The target is the addiction module toxin RelE from Bacteroidota.

Target sequence: MLKLNVSKTEYFEKLVKKLTKKYRNIENDIDSFLAEIENIEDLGISLGSNLYKARIKNTDNNKGKSGGYRLISYLQLKDNELTMIYIYSKSQLENISENELDNIIVETYNRQR

Starting nanobody, numbered sequentially along the chain: QVQLQESGGGLVQAGGSLRLSCAASERLSRNYIMGWFRQGPGKEREFAAAITWNQIMMYYADSVKGRFTISRDNDKNTVYLQMNSLKPDDTAVYYCAARDSSSRGWWDNADAYQYWGQGTQVTVSS

Co-folded model of the target and the binder:
Amino acid sequence: MLKLNVSKTEYFEKLVKKLTKKYRNIENDIDSFLAEIENIEDLGISLGSNLYKARIKNTDNNKGKSGGYRLISYLQLKDNELTMIYIYSKSQLENISENELDNIIVETYNRQR
Amino acid sequence: QVQLQESGGGLVQAGGSLRLSCAASERLSRNYIMGWFRQGPGKEREFAAAITWNQIMMYYADSVKGRFTISRDNDKNTVYLQMNSLKPDDTAVYYCAARDSSSRGWWDNADAYQYWGQGTQVTVSS
Repeated sequence: MLKLNVSKTEYFEKLVKKLTKKYRNIENDIDSFLAEIENIEDLGISLGSNLYKARIKNTDNNKGKSGGYRLISYLQLKDNELTMIYIYSKSQLENISENELDNIIVETYNRQR
Repeated sequence: QVQLQESGGGLVQAGGSLRLSCAASERLSRNYIMGWFRQGPGKEREFAAAITWNQIMMYYADSVKGRFTISRDNDKNTVYLQMNSLKPDDTAVYYCAARDSSSRGWWDNADAYQYWGQGTQVTVSS
């Protein structure tokens, strides 16, 4: 049976705090997503290097999942750990594509480890 | 009205282990996140651990990670906290808590939990 210990980086916590100013229900949206995880496929698409990207519904806007949040997580299956490392709102992206941002996040996290 | 009741507290020497239990009086298990909080002498209540209903996701405070293990038995409406390698700083009243999916805040936010037990004392001696 799949069992994962969740953790958050300090930077992730800062991102959530900033997003909460505009999206008051972001923490509930993240919690609901995590509570529904049943298998590794539910972590979203692989970005390589054990990083995954999930789409999370933003219940504070009208754009559905396509306009919701993106959660980047790091999976260490050997240690049964899932670390939330980055979150952003797709609707707040300007002058950068989602793919470009994801690549920066992946490169930055790999370098910092 | 849902009530939570902790048990298993007591006096233990440093390095020892205890297992706490928390039983719910009613069927509370569906979609609820269960957690453990603690309050040491002269300290604010702090988060220890939480677990999802399907038992896949667990979250631990840094101070207990690797030493404490949360688990639950949904058939018995019971959540457990296995505490190993206990230290004097673990001395506290331990509270069981439950929250549903309508709550705001992270799993470590006490304000997000609607139901609370009365607490069970854990005392760790040198």

Every structure and effect described here is predicted, and none has been measured.

## Mutant 1

The binder's Asn54, in CDR2, hydrogen-bonds to the backbone of target Ile37. Is it true that changing asparagine 54 to aspartate boosts affinity?

No, predicted affinity falls sharply, and the model cannot place the binder reliably. Asparagine probably donates a hydrogen bond that aspartate cannot.

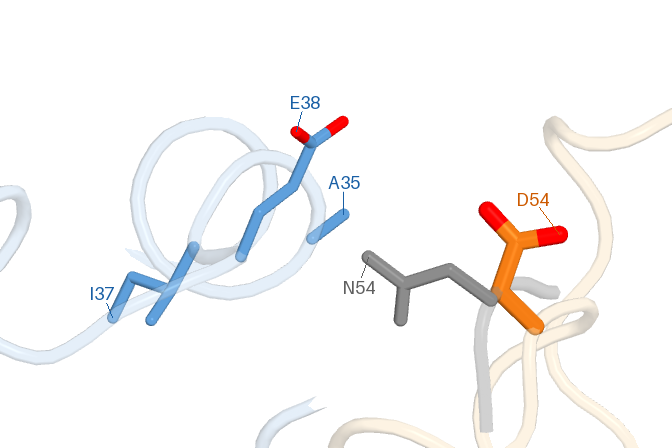
Asparagine 54 to aspartate, with the old side chain gray, the new one orange, and target Ala35, Ile37 and Glu38 blue. Each close-up shows one of several predicted models, with close polar atoms joined by dashes; the text follows the consensus of the predictions, so the two can differ.

## Mutant 2

In CDR3, Trp106 rests against target Lys8, Glu27, Ile30, Asp31, Leu34 and Met84. Is tryptophan 106 to asparagine a gain, a loss or neutral?

It is a predicted loss. Asparagine touches only Glu27, and a hydrogen bond there apparently cannot replace the ring's broad packing.

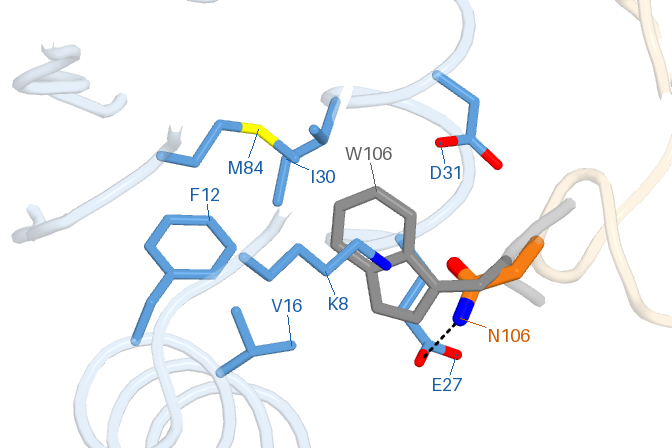
Tryptophan 106 to asparagine, near target Lys8, Glu27 and Ile30.

## Mutant 3

Ser101 in CDR3 grazes target Ser32. Suppose we change serine 101 to aspartate: is the binder poorer?

No, it is predicted to be about as good. Aspartate only brushes target Asn28 and Ser32, perhaps too lightly to matter. The baseline remains the starting design.

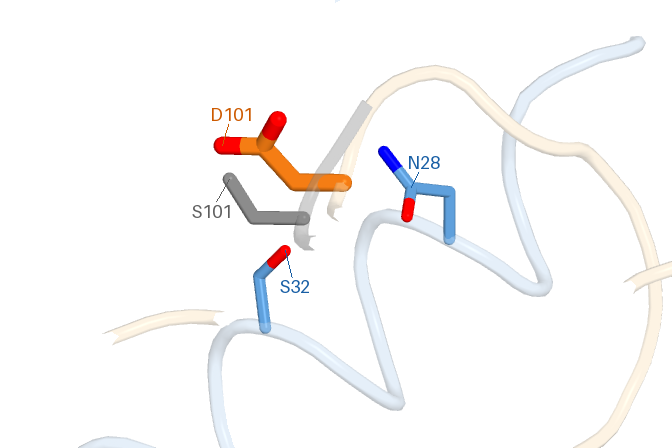
Serine 101 to aspartate, beside target Asn28 and Ser32.

## Mutant 4

The binder's Ser101 skims target Ser32, and its Gly105 skims target Glu27 and Asp31. Could serine 101 to threonine with glycine 105 to aspartate strengthen binding?

No, modelled binding weakens. Thr101's backbone hydrogen-bonds to target Asn28, but Asp105 puts a negative charge beside Glu27. Repulsion is plausible, though neither substitution is tested alone.

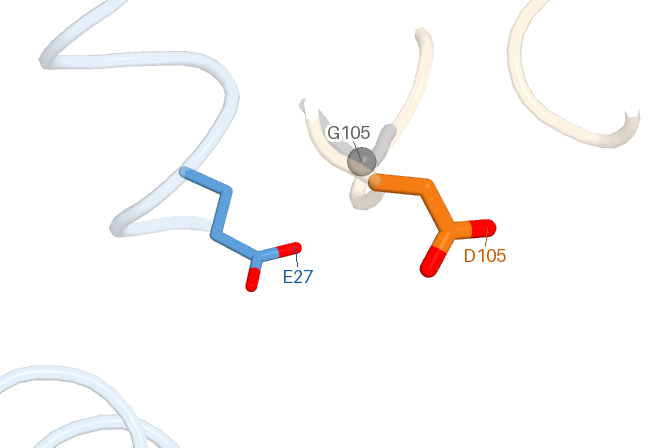
Glycine 105 to aspartate, beside target Glu27.

## Mutant 5

Met57 in CDR2 nestles among target Leu4, Val6, Ile37 and Leu82. Is methionine 57 to glycine better, worse or a tie?

It is predicted to be far worse, with no dependable binding arrangement. Removing the side chain probably leaves this hydrophobic patch uncovered and loosens the binder's strand.

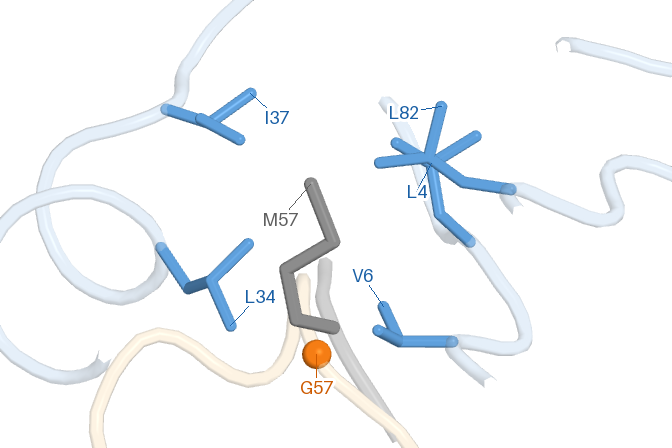
Methionine 57 to glycine, among target Leu4, Val6, Ile37 and Leu82.

## Mutant 6

The binder's Gly105 lies just within reach of target Glu27 and Asp31. Is it true that glycine 105 to alanine raises affinity?

No, computed affinity stays level, and the baseline keeps glycine. Alanine touches the same residues just as faintly, suggesting room for a small neutral group.

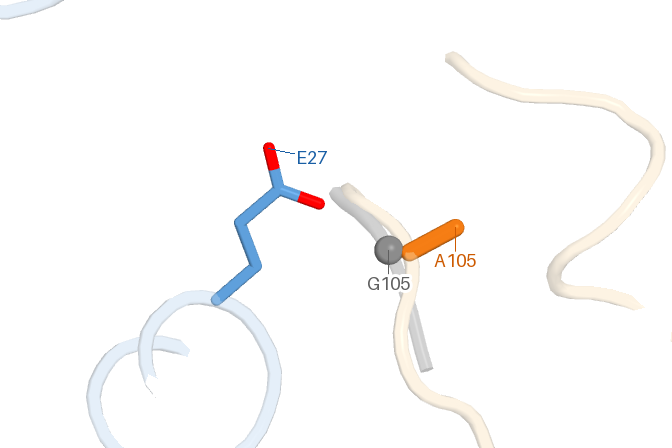
Glycine 105 to alanine, beside target Glu27.

## Mutant 7

Return to the binder's Asn54 and its hydrogen bond to target Ile37. Would you call asparagine 54 to tyrosine a gain, a loss or neutral?

It is a large predicted loss, and no convincing complex emerges. The bulky ring probably cannot reproduce the short amide's approach to the backbone.

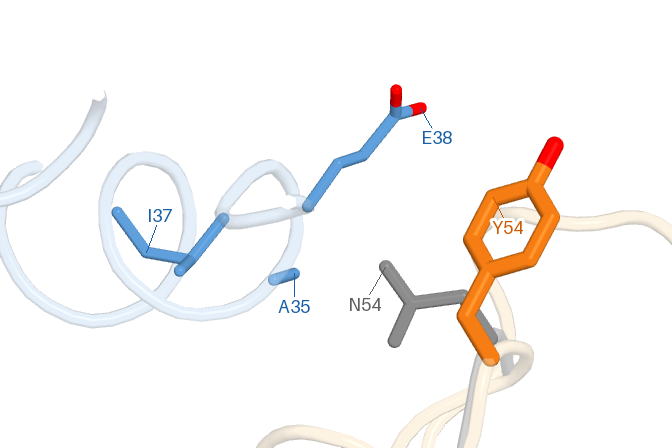
Asparagine 54 to tyrosine, overlaid on the baseline pose near target Ala35, Ile37 and Glu38.

## Mutant 8

The binder's Met57 covers the patch around target Leu4, while its Trp106 reaches target Lys8, Ile30 and Met84. Suppose we combine methionine 57 to arginine with tryptophan 106 to phenylalanine: does binding suffer?

No, it is predicted to hold about steady, and neither substitution is kept. Arg57 hydrogen-bonds to the backbone of target Leu2, Leu34 and Ile37, and Phe106 reaches target Phe12 and Val16. The binder's Asn54 and Gln55 lose their hydrogen bonds, so gains and losses may cancel.

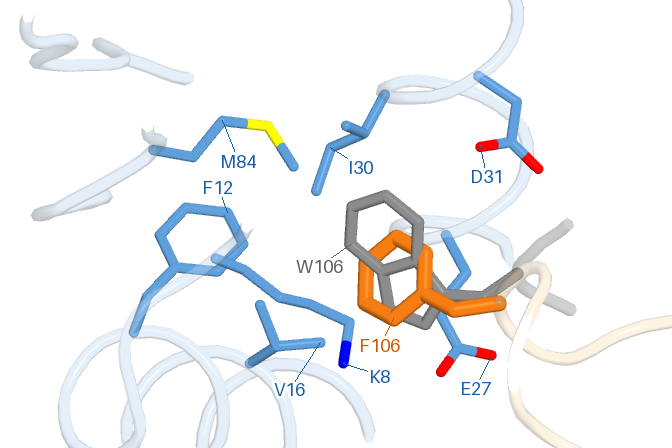
Tryptophan 106 to phenylalanine, near target Phe12, Val16 and Ile30.

## Mutant 9

The binder's Ser101 and Gly105 only graze the target helix carrying Glu27 and Ser32. Could serine 101 to alanine with glycine 105 to glutamate improve binding?

No, binding is expected to decline. Ala101's backbone hydrogen-bonds to target Asn28, but Glu105 approaches Glu27, and the binder's Trp107 loses packing against target Asp31 and Leu34. As in mutant 4, charge repulsion is a likely contributor.

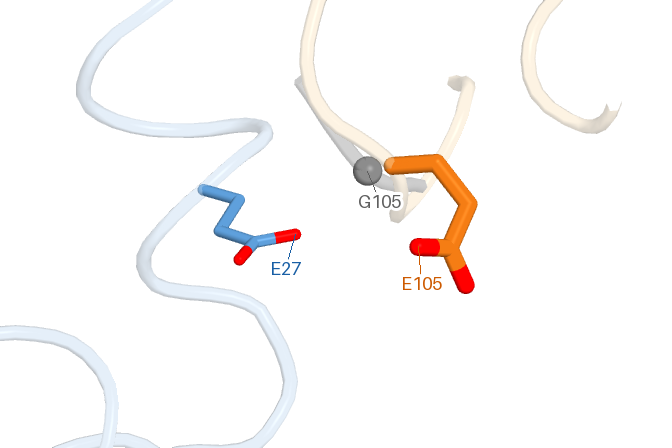
Glycine 105 to glutamate, beside target Glu27.

## Mutant 10

In CDR2, Ile56 touches target Leu2 and Glu38, Met58 touches target Lys3 and Leu4, and both pair with the target's backbone. Is isoleucine 56 to valine with methionine 58 to threonine better, worse or a tie?

It is predicted to be better, and both substitutions enter the baseline. Backbone pairing persists, Val56 meets target Leu2 and Ile37, and Thr58 adds hydrogen bonds to target Leu4 and Asn5. Compact, beta-branched residues may suit this strand pairing, though their separate effects are unknown.

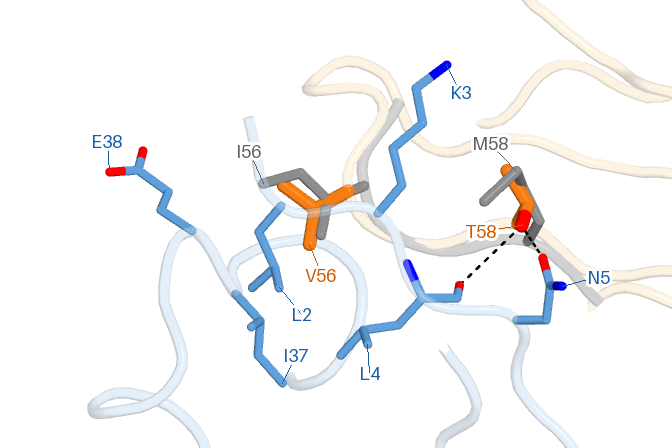
Isoleucine 56 to valine and methionine 58 to threonine, along target Leu2 through Asn5.

## Mutant 11

The binder's Trp106 now contacts target Lys8, Phe12, Val16, Ile30 and Met84 and hydrogen-bonds to Glu27. Is it true that tryptophan 106 to phenylalanine alone boosts affinity?

Yes, predicted affinity rises, and Phe106 joins the baseline. It lies against Lys8, Val16, Glu27 and Ile30. The reduced contacts do not explain the gain, although the smaller ring may fit more comfortably.

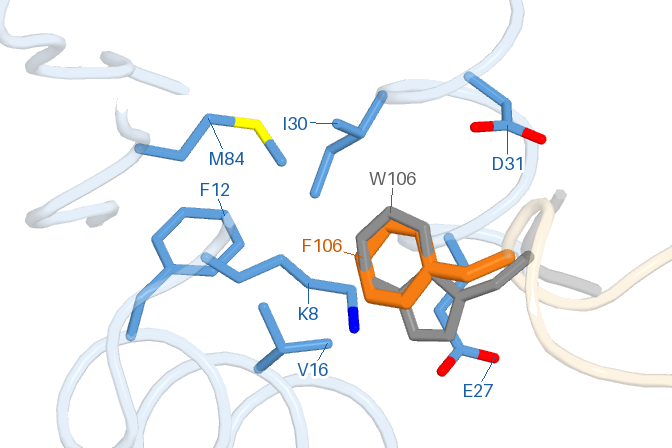
Tryptophan 106 to phenylalanine, among target Lys8, Val16, Glu27 and Ile30.

## Mutant 12

The binder's Thr58 pairs with target Leu4 and Val6, its Tyr59 touches Val6, and its Phe106 lies by target Lys8 and Val16. Do threonine 58 to glutamate, tyrosine 59 to phenylalanine and phenylalanine 106 to lysine together give a gain, a loss or no change?

They give a large predicted loss, leaving the binder's placement uncertain. Lysine may sit badly in a partly hydrophobic site beside Lys8, but no single substitution can be blamed.

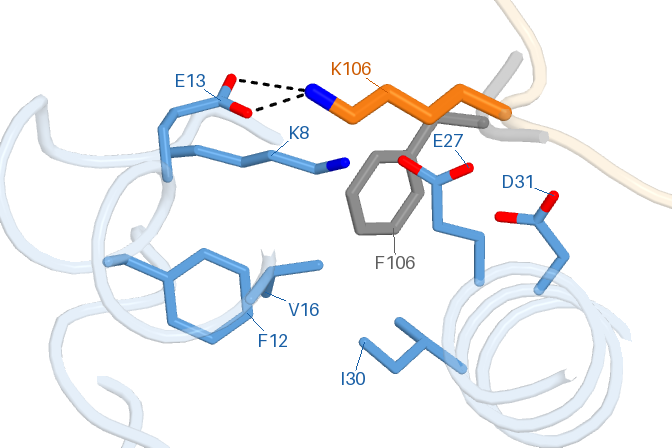
Phenylalanine 106 to lysine, near target Lys8, Val16 and Glu27.

## Mutant 13

The binder's Asn54 hydrogen-bonds to target Ile37, and its Ser101 backbone now bonds to target Asn28. Suppose we change asparagine 54 to leucine and serine 101 to asparagine: is the binder poorer?

Yes, it is predicted to be far poorer, without a trustworthy pose. Leucine's side chain cannot hydrogen-bond, and earlier mutants cast suspicion on position 54, though Asn101 may contribute.

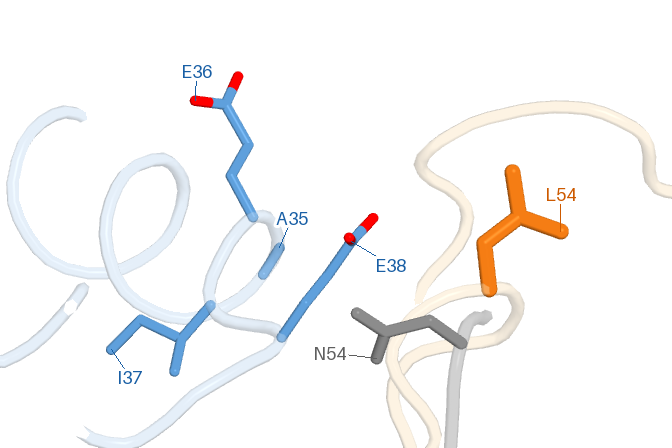
Asparagine 54 to leucine, overlaid on the baseline pose near target Ala35 through Glu38.

## Mutant 14

The binder's Ser101 holds target Asn28 through its own backbone. Could serine 101 to histidine enhance binding?

No, computed binding drops. That bond survives, but the binder's Phe106 trades target Val16, Glu27 and Ile30 for Leu34. The bulkier histidine may shift CDR3.

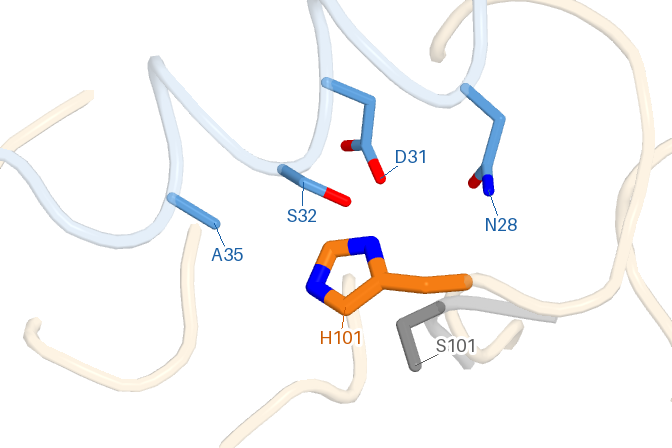
Serine 101 to histidine, near target Asn28, Asp31 and Ser32.

## Mutant 15

Asp108 in CDR3 forms a salt bridge with target Lys8. Would you tag aspartate 108 to tryptophan as better, worse or a tie?

The prediction is far worse. Tryptophan touches Lys8 without balancing its charge, and the binder's Phe106 and Trp107 lose contact with that lysine. The bridge probably helps seat the loop.

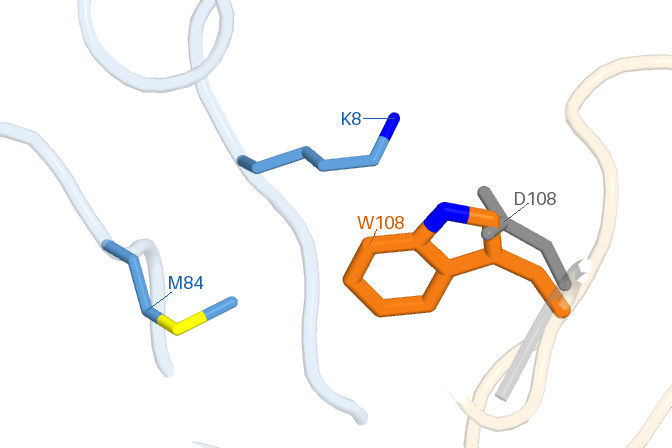
Aspartate 108 to tryptophan, near target Lys8 and Met84.

## Mutant 16

The binder's Phe106 sits among target Lys8, Val16, Glu27 and Ile30. Is it true that phenylalanine 106 to tyrosine increases affinity?

No, predicted affinity goes down. Tyrosine loses Val16 while keeping the others, perhaps because its hydroxyl is unwelcome at the site's hydrophobic end.

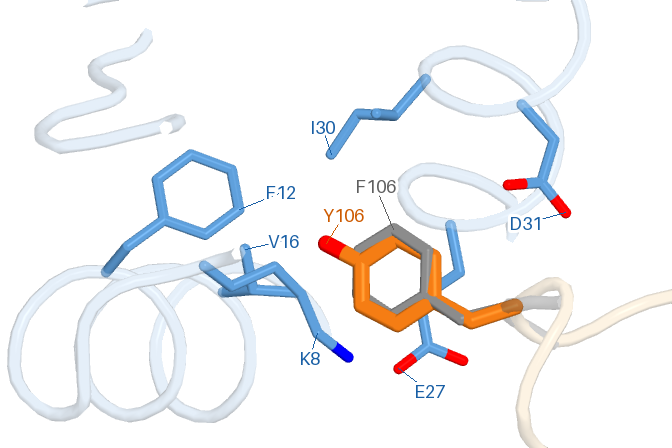
Phenylalanine 106 to tyrosine, near target Val16, Glu27 and Ile30.

## Mutant 17

Consider again the binder's Ser101, whose backbone bonds to target Asn28. Is serine 101 to valine a gain, a loss or neutral?

It is a predicted gain, and the baseline takes on Val101. Valine packs against target Ser32 and hydrogen-bonds to it through the binder's backbone, while neighboring Ser102 takes over the bond to Asn28. A small nonpolar side chain seems to settle well against this helix.

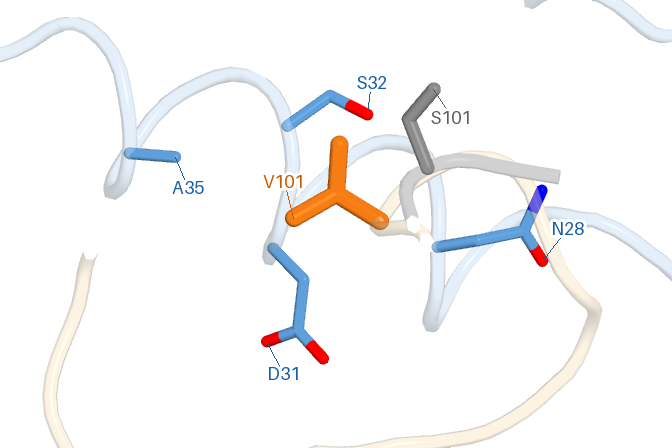
Serine 101 to valine, near target Asn28, Ser32 and Ala35.

## Mutant 18

The binder's Met57 contacts target Leu4, Val6, Leu34, Ile37 and Leu82, its Tyr59 touches Val6, and its Arg99 forms a salt bridge with target Asp31. Suppose we change methionine 57 to isoleucine, tyrosine 59 to glutamine and arginine 99 to lysine: is the binder poorer?

No, it is predicted to be better, and all three carry forward. Ile57 covers Leu4, Val6 and Ile37, Gln59 still touches Val6, and Lys99 keeps the bridge. The binder's Gln55 regains its backbone bond to target Lys3. Isoleucine may steady the strand, but the credit belongs to the group.

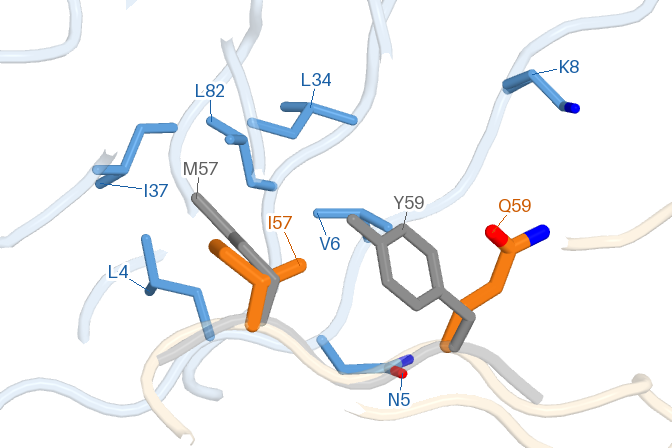
Methionine 57 to isoleucine and tyrosine 59 to glutamine, near target Leu4, Val6 and Ile37.

## Mutant 19

The binder's Phe106 still meets target Lys8, Val16, Glu27 and Ile30. Could phenylalanine 106 to leucine tighten binding?

No, modelled binding weakens greatly. Leucine retains only Glu27, and the binder's Asp108 loses its bridge to Lys8. Hydrophobicity alone seems insufficient without a flat ring's reach.

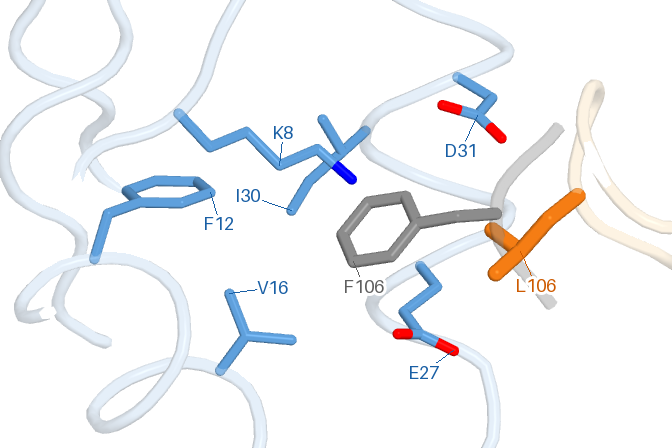
Phenylalanine 106 to leucine, near target Lys8, Val16 and Glu27.

## What this target wants

The best design is mutant 18, predicted to be far better than the start. It carries Val56, Ile57, Thr58, Gln59, Lys99, Val101 and Phe106.

Final sequence: QVQLQESGGGLVQAGGSLRLSCAASERLSRNYIMGWFRQGPGKEREFAAAITWNQVITQYADSVKGRFTISRDNDKNTVYLQMNSLKPDDTAVYYCAAKDVSSRGFWDNADAYQYWGQGTQVTVSS

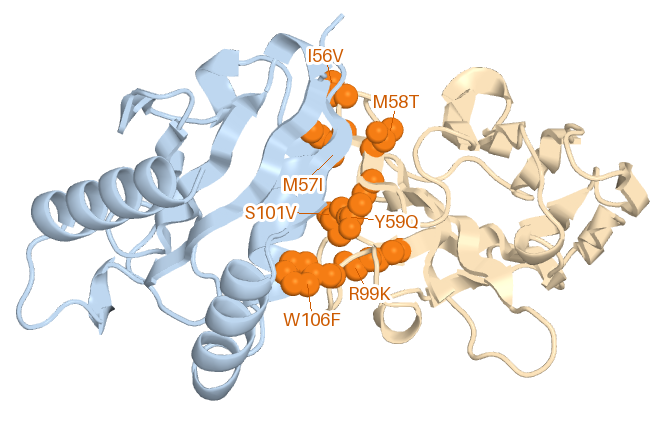
The final complex, with the target pale blue, the binder pale orange and the substituted side chains as orange spheres.

In CDR2, the predictions favor compact, beta-branched residues at positions 56 to 58, pairing with the target strand at Leu4 and Val6. They also favor a hydrophobic side chain at 57, and asparagine at 54 to reach the backbone of target Ile37.

In CDR3, they favor phenylalanine at 106 against target Val16 and Ile30, and valine at 101 beside the target helix. A positive residue at 99 complements target Asp31, aspartate at 108 complements target Lys8, and the unchanged Trp107 rests on target Asp31 and Leu34.

The predictions argue against replacing the binder's Asn54, putting glycine at 57 or histidine at 101, and trading the charge at 108 for bulk. Position 106 fares poorly without a ring or with an added hydroxyl. Acidic residues at 105, near target Glu27, also look unfavorable, although that evidence comes only from paired substitutions.